User: The target is an acylphosphatase from Psychrosphaera: MKTYKYIVTGKVQGVWFRKNTKQIATQLGMTGYANNLVTGQVKVMATGTDEQHKELKAFLHVGSENAEVQTVDTEEMPQTSFEDFTTG

The starting design is a 90-residue minibinder: SVVERGIEWIARILRKELGDEIASEIVKEGTEDVIRHMKRFGPPKKDILKRLFLKAFNRVARRRGYSEEEIKRKMKRLRKLMGLPPQEDQ

Predicted starting complex, target first:
């Protein structure tokens, strides 16, 4: 189990991006959160297996239907436990 | 292949709900997106495949002058037919 931070840049707020990230992460069995930042980006913190992270990263580059993702910046973080996957 | 069968299934839904002309344009653009995705991430699973075509619908519909309300209504119906979870308020 590893924890990664994903900073998603683009047209990613107000387009259901966080809701869809939660749906995918939950289906994969991951925990963490997806939060809007004041900069207009979305911060995703996720804990899961390498296979789960591979799938989540692929989704983050696609995004929700109305999103326009420009970049996904990835950083490994100290392993962190979350109870579920939330949005904020 | 699984991806090809998935595209055919999605194309049938799009043609039925939107008509052949706009569906053909959506399928063309969505398939281009699938090819681009495959080069970077490998074959998409069903959920990502569906989302790529919904993004193509959004682009094509806006280009053709569909109103925001029409797009919202059609998107909700397409998501349901494709088996994606319903959306809640943001």
């Amino acid at each position: 189990m590893k924890t990664y931070k994903y900073i998603v840049t683009g047209k990613v707020q107000g387009v259901w991006f966080r809701k869809n990230t939660k749906q995918i992460a939950t289906q994969l069995g991951m925990t963490g959160y997806a939060n809007n930042l004041v900069t207009g980006q979305v911060k995703v913190m996720a804990t899961g297996t390498d296979e789960q992270h591979k799938e989540l990263k692929a989704f983050l580059h696609v995004g929700s239907e109305n999103a326009e993702v420009q970049t996904v910046d990835t950083e490994e973080m100290p392993q962190t436990s979350f109870e579920d996957f939330t949005t904020g | 292949s699984v991806v090809e069968r998935g595209i055919e299934w999605i194309a049938r839904i799009l043609r039925k709900e939107l008509g052949d002309e706009i569906a053909s344009e959506i399928v063309k653009e969505g398939t281009e997106d699938v090819i681009r995705h495959m080069k970077r991430f490998g074959p998409p699973k069903k959920d990502i495949l569906k989302r790529l075509f919904l993004k193509a619908f959004n682009r094509v519909a806006r280009r053709r002058g569909y109103s925001e309300e029409e797009i919202k209504r059609k998107m909700k119906r397409l998501r349901k037919l494709m088996g994606l979870p319903p959306q809640e308020d943001q």

Where does it sit?

Advisor: It lies across two target helices, one bearing K19, N20, Q23 and I24, the other E55, A58, F59, H61 and V62. It also reaches loops around the target's W16 and E65, with binder helix 3 supplying much of the contact. All structures and outcomes here come from a predictive model, and real binding may differ.

User: The first candidate swaps N to R at position 58, R to I at 79 and Q to T at 90. N58 hydrogen-bonds to target N66, R79 forms a salt bridge with target E65, and Q90 rests on target W16. What happens?

Advisor: Predicted affinity decreases sharply, and no reliable pose emerges. Losing polar partners for the target's E65 and N66 may matter, but no single swap can be blamed.

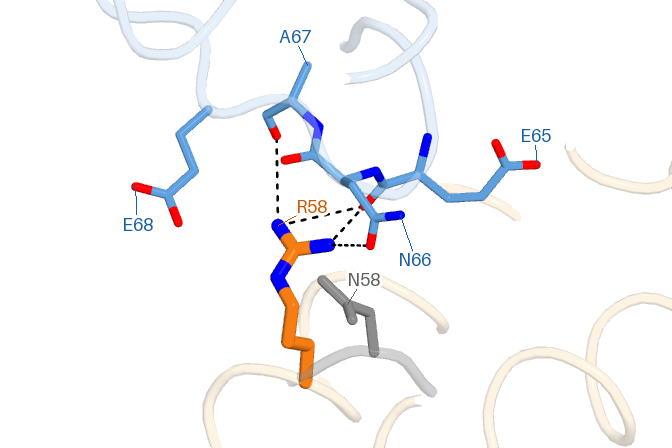
N to R at position 58 near target E65, N66 and A67, with the old side chain gray, the new orange and target residues blue. The close-ups each come from a single predicted structure, whose polar contacts are dashed; only those that persist from model to model count as bonds in the text.

User: What about K to I at position 45, I to R at 48 and Q to A at 90? These residues touch the target at E55, at A58 and F59, and at W16, respectively.

Advisor: Together they are predicted to be very damaging, leaving the binder's placement uncertain. A charge against the nonpolar A58 and F59 is one possible cause.

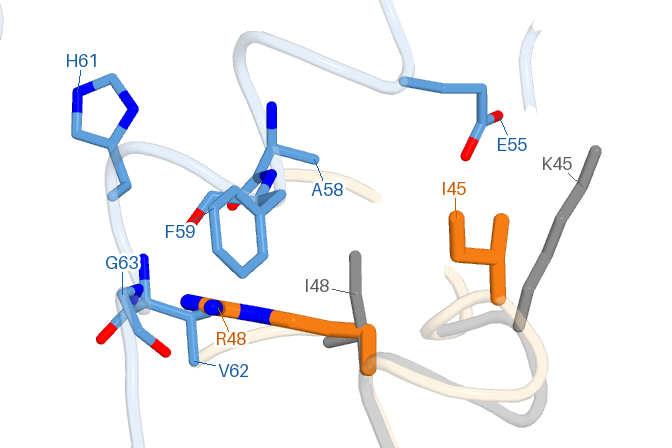
K to I at position 45 and I to R at 48, overlaid on the earlier pose near target E55, A58 and F59.

User: And M to R at position 75, in helix 4? The methionine lies against target E65.

Advisor: The modelled interface improves, making this the baseline. R75 still touches E65, while binder R51 stops packing against target N20. A positive side chain probably suits the nearby glutamate, though no new salt bridge appears.

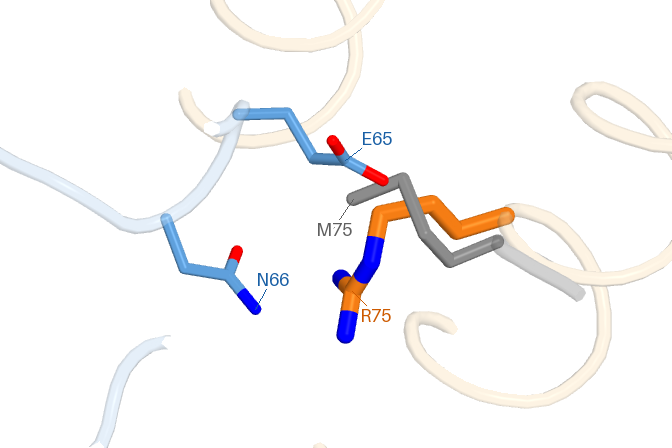
M to R at position 75, beside target E65 and N66.

User: Next come H to S at position 37, L to R at 52 and K to E at 55. H37 touches target A58, and L52 target V62. K55 hydrogen-bonds to the target backbone at V62, S64 and A67.

Advisor: This candidate is predicted to weaken binding greatly, with no dependable pose. Glutamate cannot donate lysine's hydrogen bonds, and arginine seems a poor neighbour for valine, but their effects cannot be separated.

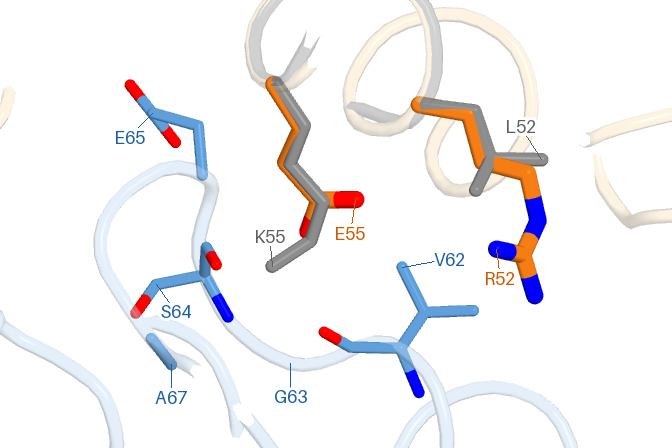
L to R at position 52 and K to E at 55, overlaid on the earlier pose near target V62, S64 and E65.

User: In helix 3, R62 only grazes target N66. What does R to W at position 62 do?

Advisor: It is predicted to be very harmful. The tryptophan finds no lasting contact with the target, and losing so faint an interaction does not explain the drop.

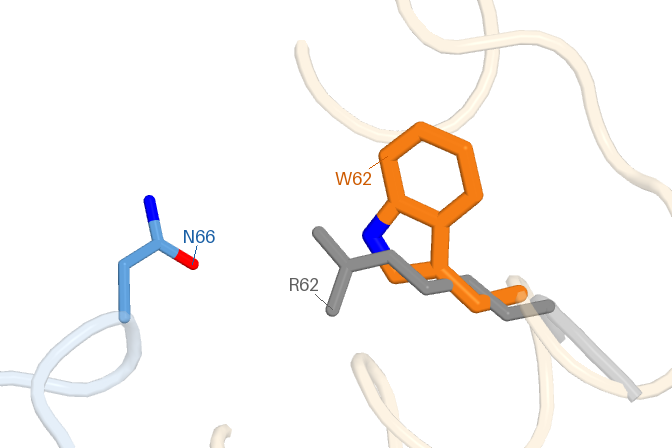
R to W at position 62, near target N66.

User: How about Q to M at position 90, where the binder's tail meets target W16?

Advisor: Predicted affinity is essentially unchanged, and the baseline stays. Methionine keeps W16 and also reaches target K19, but extra contact from a possibly mobile chain end may count for little.

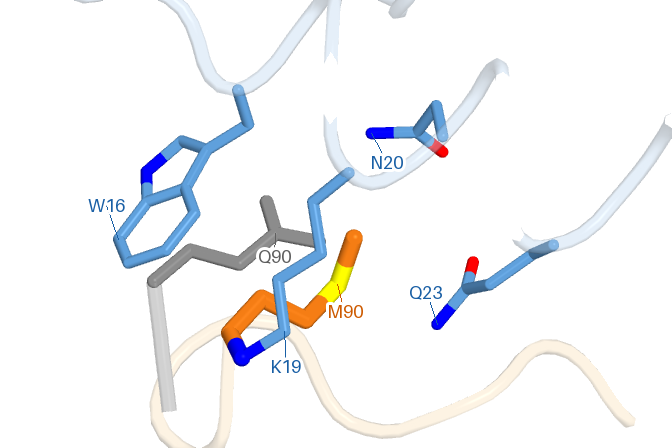
Q to M at position 90, near target W16 and K19.

User: F41, in helix 2, leans on target A58 and H61. What follows from F to D at position 41?

Advisor: The modelled interface deteriorates badly. D41 retains A58 but loses H61, and binder R40 loses its hydrogen bond to that histidine. New polar contacts elsewhere, including a salt bridge from binder E88 to target K19, do not compensate. The patch seems to need the broad aromatic ring.

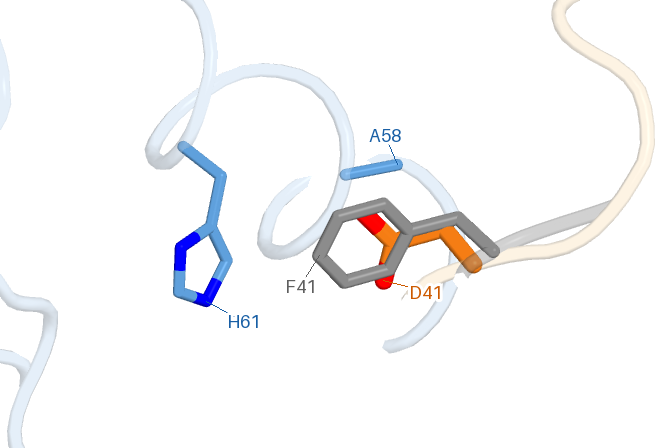
F to D at position 41, beside target A58 and H61.

User: Consider K to L at position 45. This loop lysine rests against target E55.

Advisor: The swap is predicted to strengthen binding and joins the baseline. Leucine keeps the E55 contact. Binder I48 gains packing on target V62, and binder R51 and Q87 gain hydrogen bonds to target Q23 and N20, while binder D47 leaves target I24. The lysine had no salt bridge to lose, and a nonpolar residue may seat the loop better.

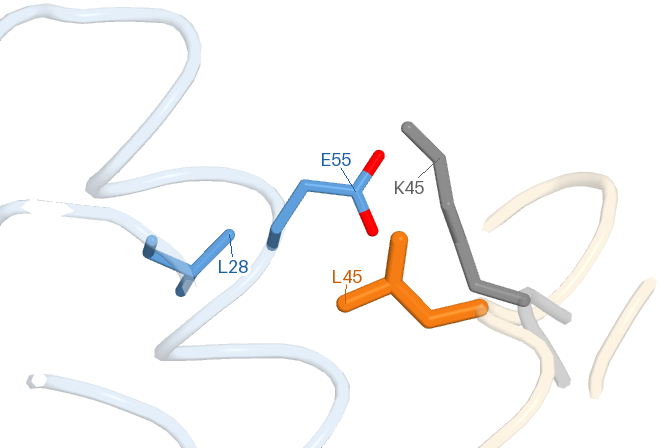
K to L at position 45, near target L28 and E55.

User: Now take L to F at position 52, R to N at 62 and R to K at 79. L52 touches target V62, R62 brushes target N66, and R79 pairs with target E65.

Advisor: A large decrease in affinity is predicted, and the model finds no convincing pose. Phenylalanine might crowd V62, or lysine might pair less well with E65, but the cause is unresolved.

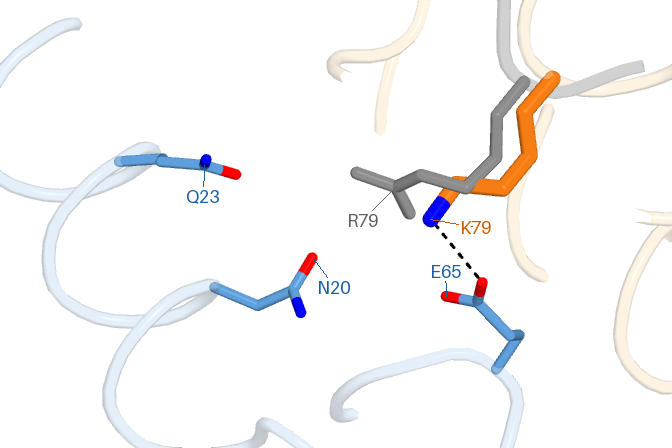
R to K at position 79, with target N20, Q23 and E65.

User: D47, in helix 3, now hydrogen-bonds to target Q27. What about D to R at position 47?

Advisor: That is predicted to be harmful. Arginine lies against target I24 and Q27 without the hydrogen bond, and binder R51 loses its own to target Q23. A positive charge one turn from R51 may unsettle it.

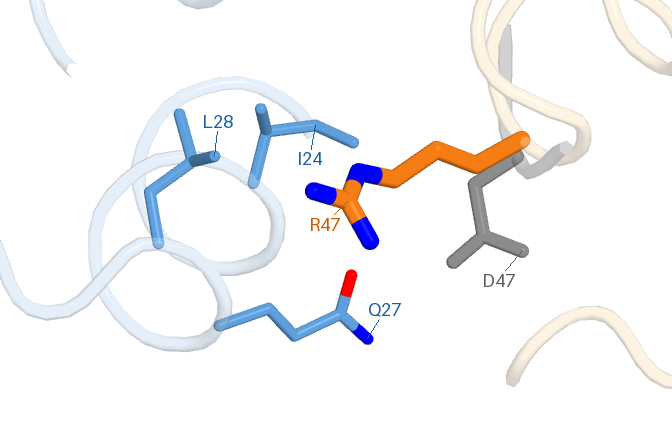
D to R at position 47, near target I24, Q27 and L28.

User: And R to Q at position 62, where the arginine skims target N66?

Advisor: It is predicted to be harmless, with no gain to carry forward. Glutamine makes no persistent target contact, so the arginine looks dispensable. Tryptophan's trouble may therefore come from its bulk or hydrophobicity.

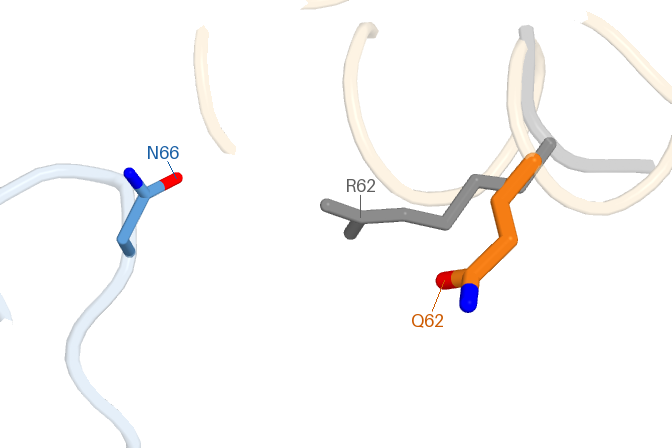
R to Q at position 62, near target N66.

User: How does F to L at position 41 fare, given the ring's contacts with target A58 and H61?

Advisor: Predicted affinity decreases steeply. Leucine still touches both, so the contacts alone do not explain it. Alongside the aspartate result, this suggests that the ring's size and flatness matter beyond hydrophobicity.

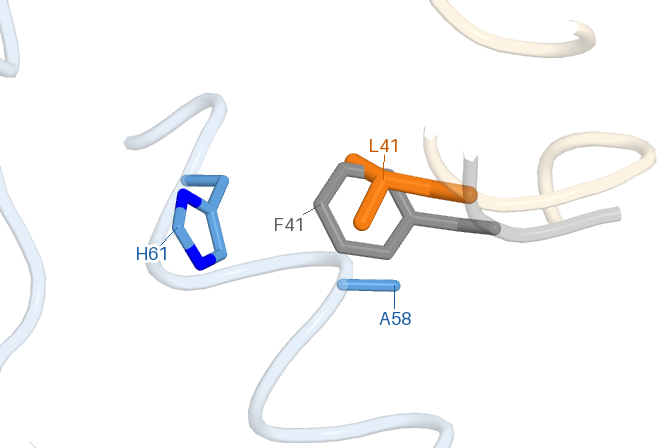
F to L at position 41, beside target A58 and H61.

User: R51 hydrogen-bonds to target N20 and Q23 and touches target F59. What does R to Y at position 51 bring?

Advisor: It is predicted to weaken binding. Tyrosine keeps N20 and F59 and adds target S64, but loses the bond to Q23. A rigid ring may fit this space poorly.

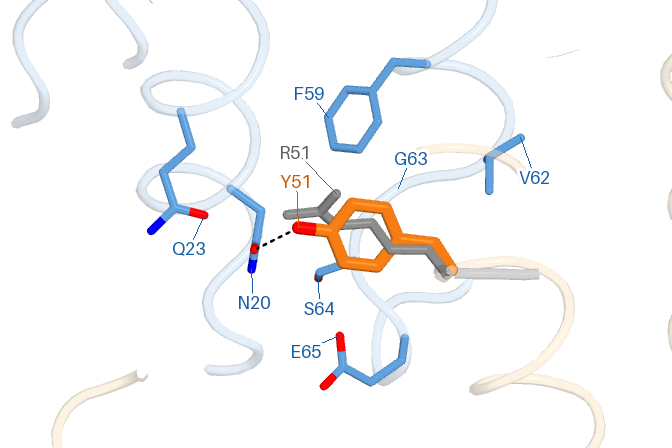
R to Y at position 51, among target N20, Q23, F59 and S64.

User: What of R to N at position 64, a helix 3 residue with no regular target contact?

Advisor: The swap is predicted to be tolerated but no better, so it is not kept. Asparagine also stays clear of the target, which probably explains the indifference.

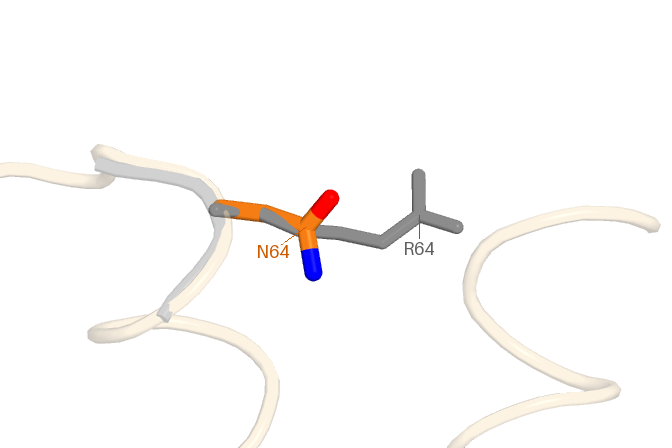
R to N at position 64, with no target residue close enough to show.

User: Suppose I to R at position 48 comes alone. The isoleucine sits against target F59 and V62.

Advisor: It is predicted to be severely damaging, and no trustworthy pose remains. Burying a charge on this hydrophobic patch is probably costly, and could by itself account for the earlier candidate containing this swap.

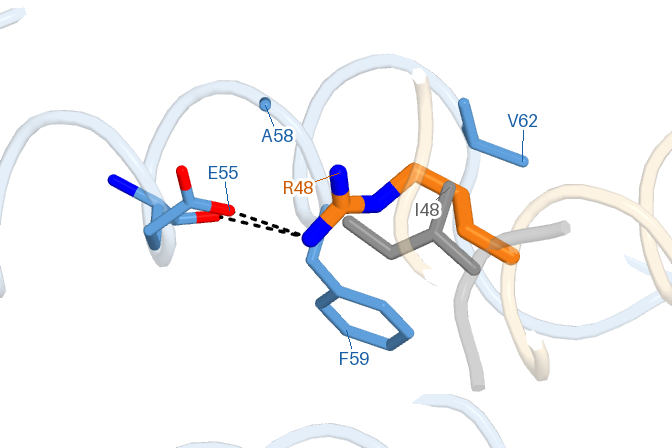
I to R at position 48, near target A58, F59 and V62.

User: Another candidate has D to M at position 47, R to I at 51 and E to D at 88. D47 hydrogen-bonds to target Q27, R51 to target N20 and Q23, and E88 touches target W16.

Advisor: The combination is predicted to be advantageous and becomes the baseline. M47 spreads over target N20, Q23 and I24, while I51 meets target S64 and E65. D88 hardly reaches W16, and binder I48 loses target V62. Nonpolar packing may more than repay the lost hydrogen bonds, though no swap earns individual credit.

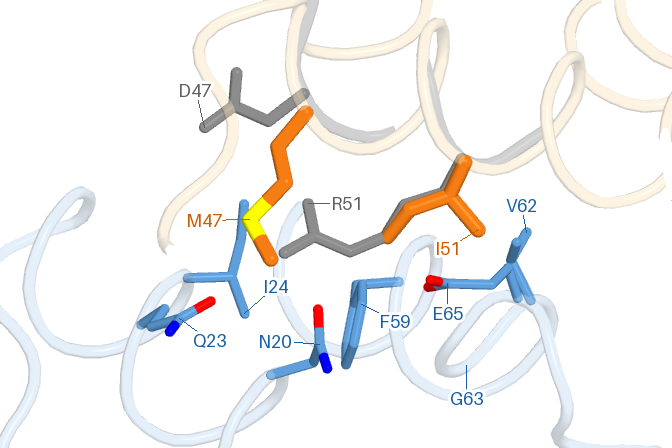
D to M at position 47 and R to I at 51, near target N20, Q23, I24 and E65.

User: In the tail, P85 rests on target Q23. What about P to T at position 85?

Advisor: Predicted affinity holds about level, and proline stays. Threonine keeps the contact and adds a hydrogen bond to Q23, perhaps offset by the loss of proline's rigidity.

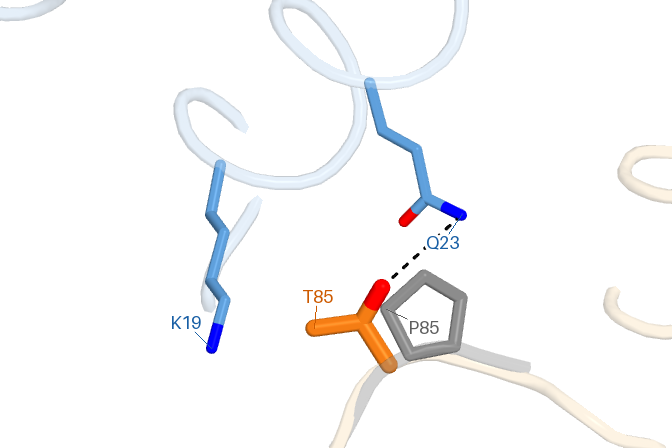
P to T at position 85, near target K19 and Q23.

User: And K to D at position 55? The lysine bonds to the target backbone at V62, S64 and A67, and touches V62 and E65.

Advisor: The modelled interface deteriorates drastically. Aspartate keeps only E65, even though binder R75 gains a salt bridge to that residue and binder I51 reaches target V62. Lysine probably anchors the loop through its carbonyl oxygens, which an acidic side chain cannot do.

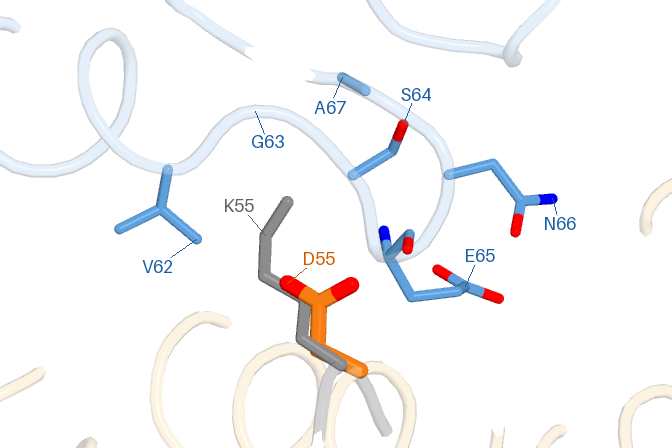
K to D at position 55, beside the target stretch from V62 to A67.

User: Which design is best overall?

Advisor: The one carrying L45, M47, I51, R75 and D88: SVVERGIEWIARILRKELGDEIASEIVKEGTEDVIRHMKRFGPPLKMILKILFLKAFNRVARRRGYSEEEIKRKRKRLRKLMGLPPQDDQ

Its modelled interface is confident, and its predicted affinity is far above the starting design's.

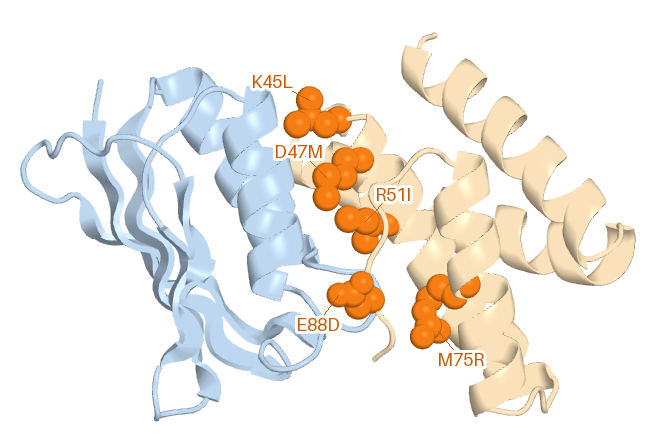
The final complex, with the target pale blue, the binder pale orange and side chains changed from the start as orange spheres.

User: What does this target want from a binder?

Advisor: The predictions favor a nonpolar centre bordered by polar anchors. The clearest binder requirements are an aromatic F41 against target A58 and H61, a hydrophobic I48 against target F59, and K55 donating hydrogen bonds to the target backbone at V62, S64 and A67.

They also favor leucine at binder position 45 and arginine at 75, beside target E65. M47 and I51 are supported only as a group with D88. Binder L52, N58 and R79 look worth keeping, though they change only in combinations. Binder positions 64, 85 and 90 accept the single swaps tried, without benefit.

The predictions argue against arginine at binder position 47 or 48, aspartate or leucine at 41, an acid at 55, tyrosine at 51 and tryptophan at 62.